# Mutating a minibinder against a Paenibacillaceae cell division protein

The target is a cell division protein from Paenibacillaceae, or possibly one domain of it.

Target sequence: MITVKTHIEISAPIQVCFDLSRDIEIHTQTVWKHTKEKAIMGITTGLIGSGQTVTFEATHFLVRQRLTSKITDYKEPYIFVDEMQKGAFKSLRHVHEFKQIDGKTLMTDTLNFEAPFGIIGKAVERLILKKYMKKFLEHRNYQLKKLAEEHVKAAREDTNF

Starting binder sequence: MKKLTIEDLKRFVEEEFSDLPDSARALAYAIVMFLAEKNDPSPESRRRALEVLKAFAREARRQ

Computed backbone of the complex, before any changes:
Amino acid sequence: MITVKTHIEISAPIQVCFDLSRDIEIHTQTVWKHTKEKAIMGITTGLIGSGQTVTFEATHFLVRQRLTSKITDYKEPYIFVDEMQKGAFKSLRHVHEFKQIDGKTLMTDTLNFEAPFGIIGKAVERLILKKYMKKFLEHRNYQLKKLAEEHVKAAREDTNF
Amino acid sequence: MKKLTIEDLKRFVEEEFSDLPDSARALAYAIVMFLAEKNDPSPESRRRALEVLKAFAREARRQ
Repeated sequence: MITVKTHIEISAPIQVCFDLSRDIEIHTQTVWKHTKEKAIMGITTGLIGSGQTVTFEATHFLVRQRLTSKITDYKEPYIFVDEMQKGAFKSLRHVHEFKQIDGKTLMTDTLNFEAPFGIIGKAVERLILKKYMKKFLEHRNYQLKKLAEEHVKAAREDTNF
Repeated sequence: MKKLTIEDLKRFVEEEFSDLPDSARALAYAIVMFLAEKNDPSPESRRRALEVLKAFAREARRQ
């Protein structure tokens, strides 16, 4: 089992960050563009909530893959968890946590995963996938930070008129 | 002649993993792409990667 944990501070309200993180359209905008990620089944647009599922299709390592995730734990606006129901991993669980700190939001992502295929899978997850997934999360989280902070800026400018 | 290229490794995966699950194919390509990102992978490193891929194909078929 590999664990990747990331932290990012976002100058936006906790509810904005929580909703953007579970917006399926925002998800596909914030991941690496070369993956051509698309929601194809389940909640394909808008906000995903407790007990709902989504199937994404995306290209990783030259293979077009499908991954079905379910929201298994949910306490708005502090935490939600998605768990892979079907896909290329042996297991994949993603915890999204949000904490309001000094007028900003601390967003913490914890990703737990296992590759299949025994010893070879263990080597690949440790040597290749851990860094790959960390970079993937960091990119997605930075893009989400940009969108959240732009949302707040736009709302503030509208209020001034 | 005897010089194994990154493209030869990709072709090996394409040919030998085509009937295996997407998960096996993705991991196999991950190995090749990891080697391709090295600044100057030696012929020995490319040959070792091929041996790992052969072993992986055998393991994946046992599953």

However plausible they seem, all structures and binding effects described here are computed predictions, not measurements.

## Round 1: L27F

L27, in the binder's second helix, rests against target P116 and V124. With phenylalanine here, the design underperforms the starting baseline in silico. The ring keeps both partners and adds target A115, F117 and L129, yet touching more does not help, perhaps because it fits less comfortably than leucine.

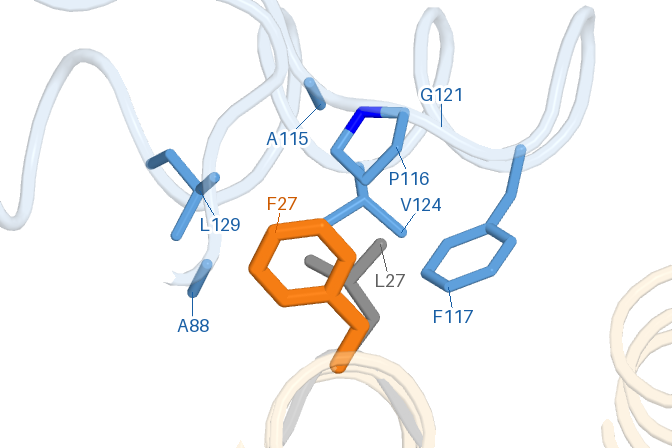
L27F near target A115, P116, F117, V124 and L129, with the old side chain gray, the new one orange and target residues blue. Dashes in these pictures mark polar contacts in a single prediction; the description keeps to bonds found in a majority of the models.

## Round 2: F34I + F56K

Binder F34 touches target I128, while F56, in the third helix, meets target F117 and I120. The pair underperforms badly in silico, and no reliable bound arrangement emerges. A charged lysine among nonpolar neighbours is a plausible cause, but shrinking residue 34 could also matter.

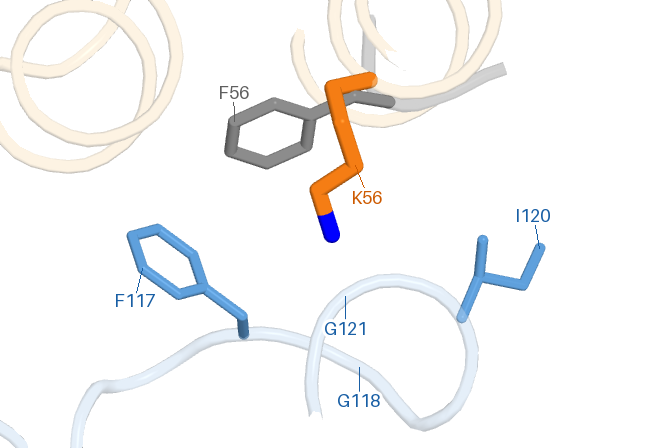
F56K with target F117, G118, I120 and G121.

## Round 3: A30P + A60L

These binder alanines contact target F61 and F117, respectively. In silico, the double mutant underperforms by a wide margin and cannot be placed confidently on the target. Proline may disturb the second helix and leucine may crowd F117, but this round cannot separate the two.

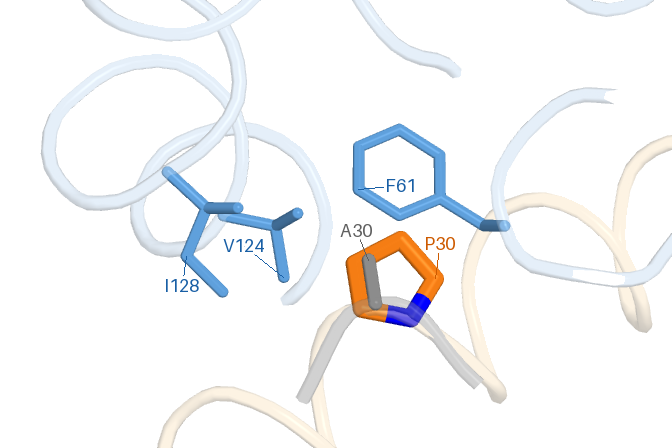
A30P with target F61, V124 and I128.

## Round 4: A26M + S45A

Binder A26 touches target V63, whereas S45, in the third helix, has no consistent target partner. This variant outperforms the baseline in silico and replaces it, carrying both mutations forward.

M26 trades V63 for target F61, A88 and F89, and binder L27 gains target A115. A45 remains out of steady contact. A flexible, nonpolar methionine plausibly suits the aromatic patch, although the paired test cannot assign credit.

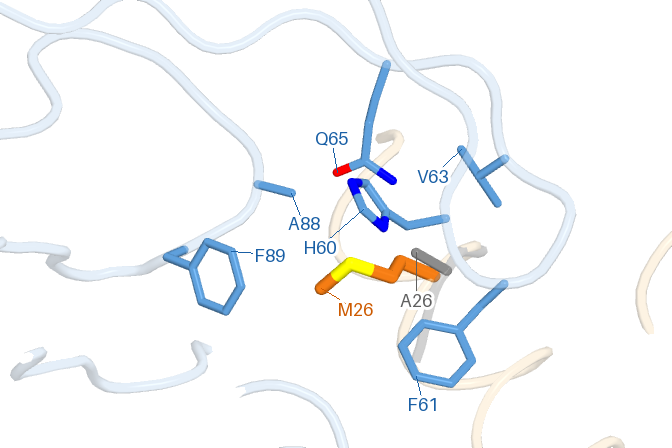
A26M with target F61, V63, A88 and F89.

## Round 5: M26S

Serine replaces the binder methionine that reaches target F61, A88 and F89. The result underperforms in silico. S26 touches only target V63, as alanine did, while binder L27 picks up target F117. Because A45 is still present, the decline suggests that methionine's reach into the nonpolar patch is valuable in itself.

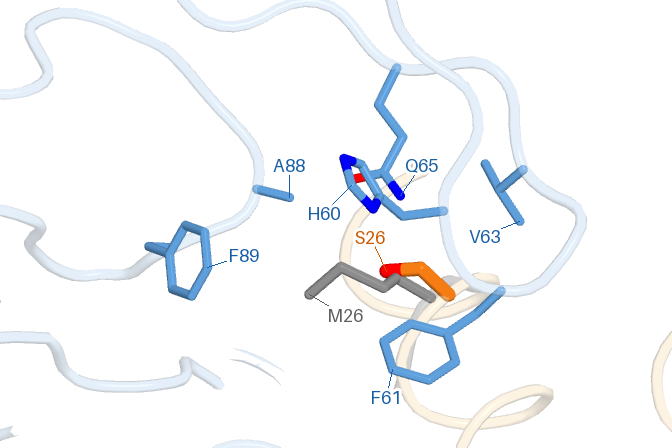
M26S with target F61, V63, A88 and F89.

## Round 6: S23A

Binder S23 lies against target A88. The alanine variant roughly matches the baseline in silico and is not adopted. A23 preserves the contact, so the serine hydroxyl appears to contribute little.

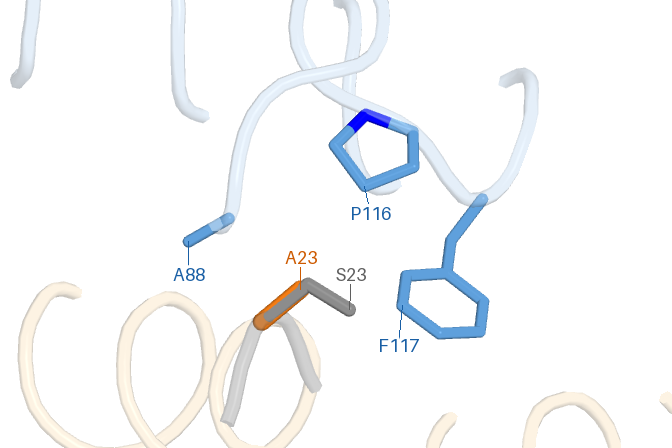
S23A with target A88, P116 and F117.

## Round 7: L27V

In the baseline, binder L27 spans target A115, P116 and V124. Substituting valine makes the design underperform severely in silico. Only the V124 contact survives, though binder S23 gains target F117. Valine is probably too short to bridge the site, and with phenylalanine also faring worse, leucine's size and shape seem important.

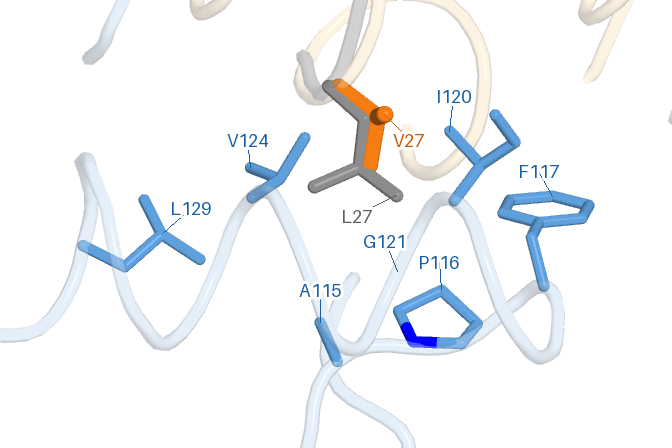
L27V with target A115, P116 and V124.

## Round 8: A60Y

Binder A60, near the end of the third helix, sits against target F117. The tyrosine variant greatly underperforms in silico.

Y60 still meets F117, but the second helix changes partners. Binder L27 exchanges target A115 and P116 for F117 and L129, binder A30 loses target I128, and binder M26 gains target V63. The bulky ring likely pushes the interface out of its earlier fit.

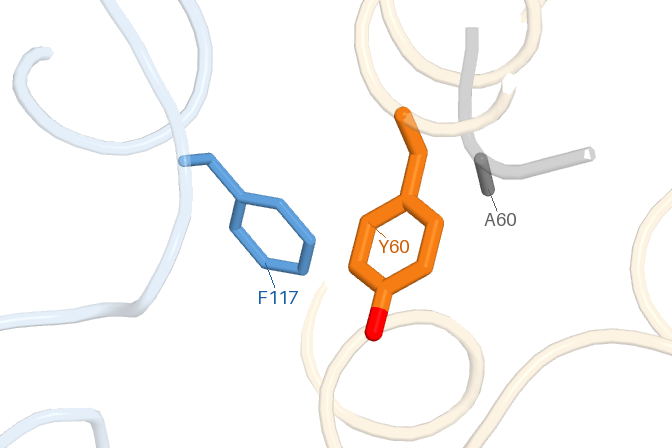
A60Y with target F117.

## Round 9: A24L + F34M

Binder A24 contacts target F117, and binder F34 contacts target I128. Together the mutations underperform heavily in silico, leaving no dependable model of the complex. Both new residues are nonpolar, so shape may be the problem, through either crowding at position 24 or loss of the ring at 34.

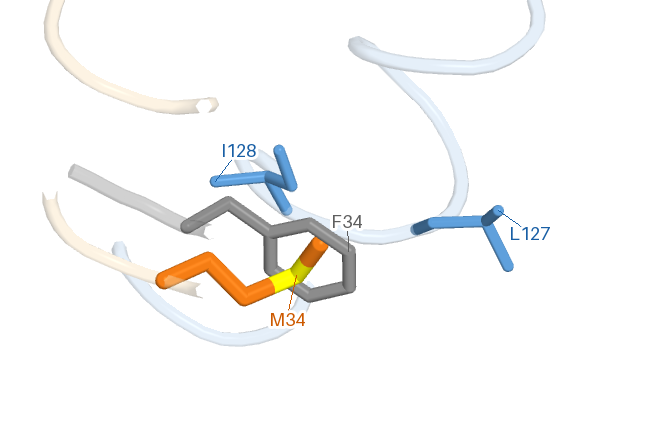
F34M with target L127 and I128.

## Round 10: A30P

Binder A30 touches target F61 and I128 in the current baseline. Introduced alone, proline underperforms sharply in silico.

P30 retains both contacts, but binder M26 loses target F61 and gains H60 and V63, while binder L27 adds target F117. Proline lacks the backbone NH needed for helical hydrogen bonding, so it probably distorts the helix that carries these residues.

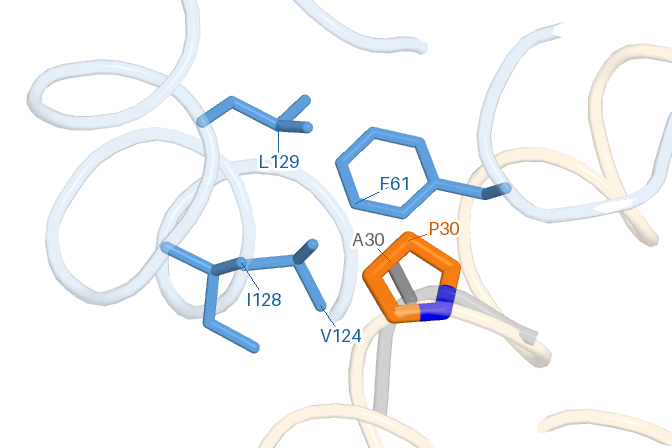
A30P with target F61, V124, I128 and L129.

## Round 11: M26N + L27I

Binder M26 contacts target F61, A88 and F89, and its neighbour L27 contacts target A115, P116 and V124. In silico, this combination underperforms by a large margin.

N26 gives up its nonpolar partners for a hydrogen bond to target Q65, and I27 loses A115. The polar bond apparently cannot offset the lost packing, though each mutation's share is unknown.

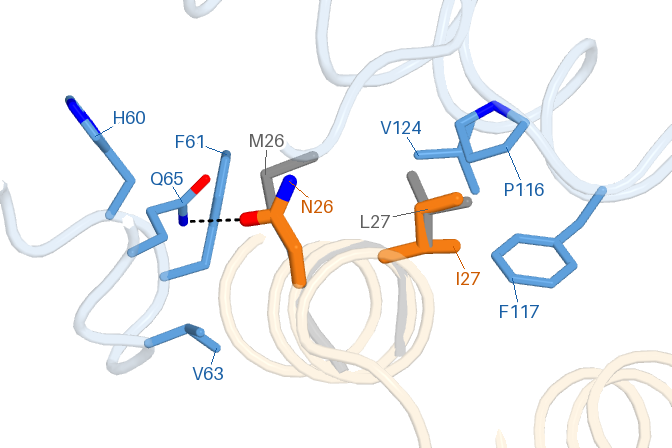
M26N + L27I with target F61, Q65, P116 and V124.

## Round 12: D22K + A60V

Binder D22 lies against target V63 and Q65, and binder A60 against target F117. The mutant underperforms the baseline in silico.

K22 keeps V63, drops Q65 and hydrogen-bonds to the backbone of target R64, while binder M26 gains Q65. V60 still touches F117, but binder Q63 no longer does, and binder R25 loses target V63. Either the charge reversal or the added bulk could be responsible.

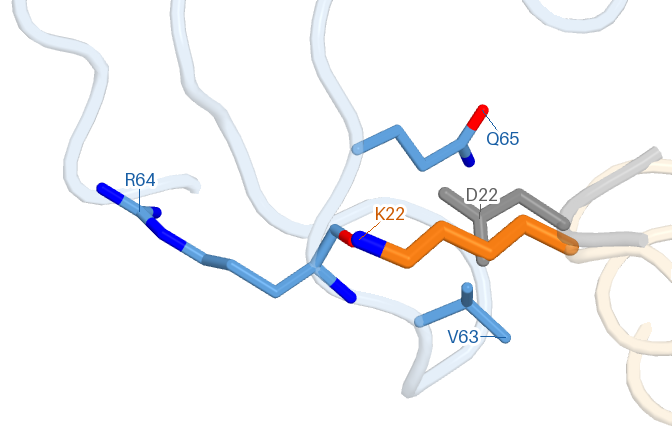
D22K with target V63, R64 and Q65.

## Round 13: A60M

Methionine takes the place of binder A60, beside target F117. This design underperforms in silico. M60 holds that contact and binder S23 and L27 also reach F117, but binder Q63 loses it and L27 loses target A115. Position 60 seems short of room, with flexible methionine accommodated more easily than tyrosine.

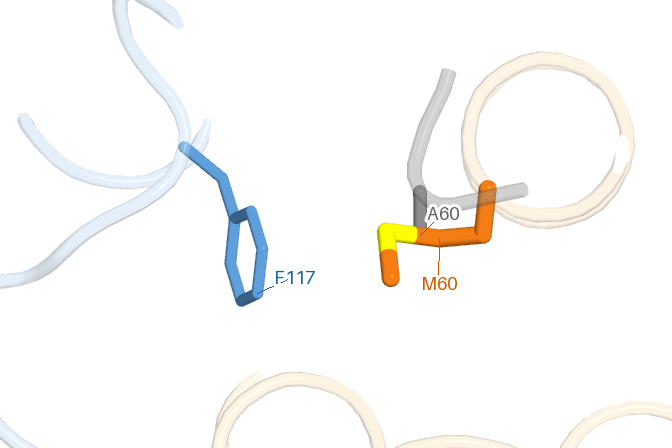
A60M with target F117.

## Round 14: M26Y + Y29I

Binder M26 meets target F61, A88 and F89, while binder Y29 covers target F61, L62 and V63. The variant underperforms drastically in silico.

Y26 keeps F61 but swaps A88 and F89 for target H60, Q65 and L129, and I29 loses V63. A rigid ring may be unable to follow methionine's path, and isoleucine covers less surface than tyrosine. Either could explain the decline.

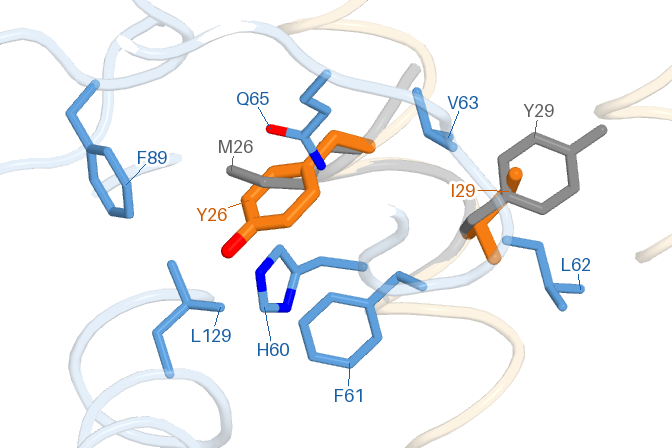
M26Y + Y29I with target H60, F61, L62, V63, Q65, F89 and L129.

## Round 15: L27R

Arginine replaces binder L27, whose partners are target A115, P116 and V124. It underperforms very strongly in silico, with no trustworthy docked structure. Burying a long, charged side chain in this nonpolar site is probably too costly.

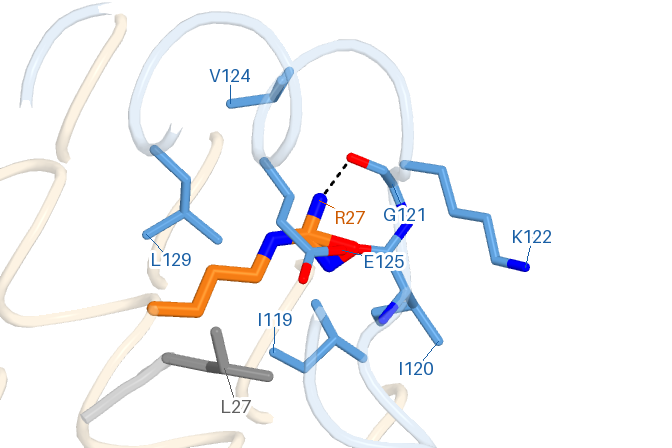
L27R with target I120, G121, V124, E125 and L129.

## Round 16: F56L

Binder F56 leans on target F117 and I120. With leucine, the design outperforms the baseline in silico and takes its place. L56 keeps both partners, and binder S23, L27 and E59 all gain contact with F117. The smaller, still nonpolar side chain may let both helices settle around that ring.

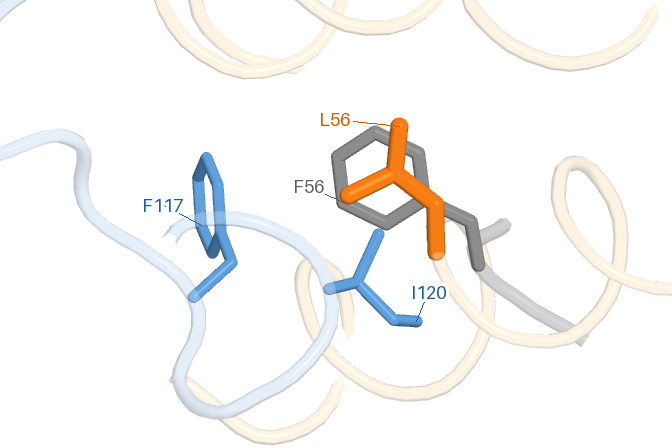
F56L with target F117 and I120.

## The final design: A26M + S45A + F56L

The best design overall carries these three mutations. It outperforms the starting binder in silico, and its interface is predicted with confidence.

Final binder sequence: MKKLTIEDLKRFVEEEFSDLPDSARMLAYAIVMFLAEKNDPSPEARRRALEVLKALAREARRQ

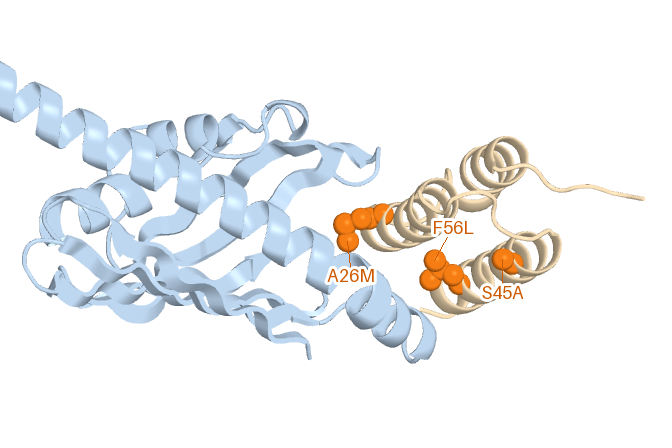
The final complex, with the target pale blue, the binder pale orange and side chains that differ from the start as orange spheres.

## What this target wants from a binder

The predictions favor closely fitted nonpolar side chains on an unbroken second helix. Binder position 26 does best with methionine, which reaches target F61, A88 and F89. Position 27 does best with leucine, facing target A115, F117 and V124, where smaller, bulkier and charged replacements all fare worse. Alanine suits position 30, against target F61 and I128, and position 23 accepts serine or alanine.

On the third helix, the predictions favor leucine over phenylalanine at 56 and a small alanine at 60, both beside target F117. Binder D22, A24, Y29 and F34 are reasonable to keep, although they change only in paired mutations. Binder I31 and M33 add nonpolar contacts but remain untested, and A45 has no demonstrated benefit of its own.

The models argue against proline within the second helix, charge at 27, bulk at 60 and short polar residues at 26. Extra contacts or a new hydrogen bond do not guarantee better predicted binding, which appears to depend more on how well each side chain fits.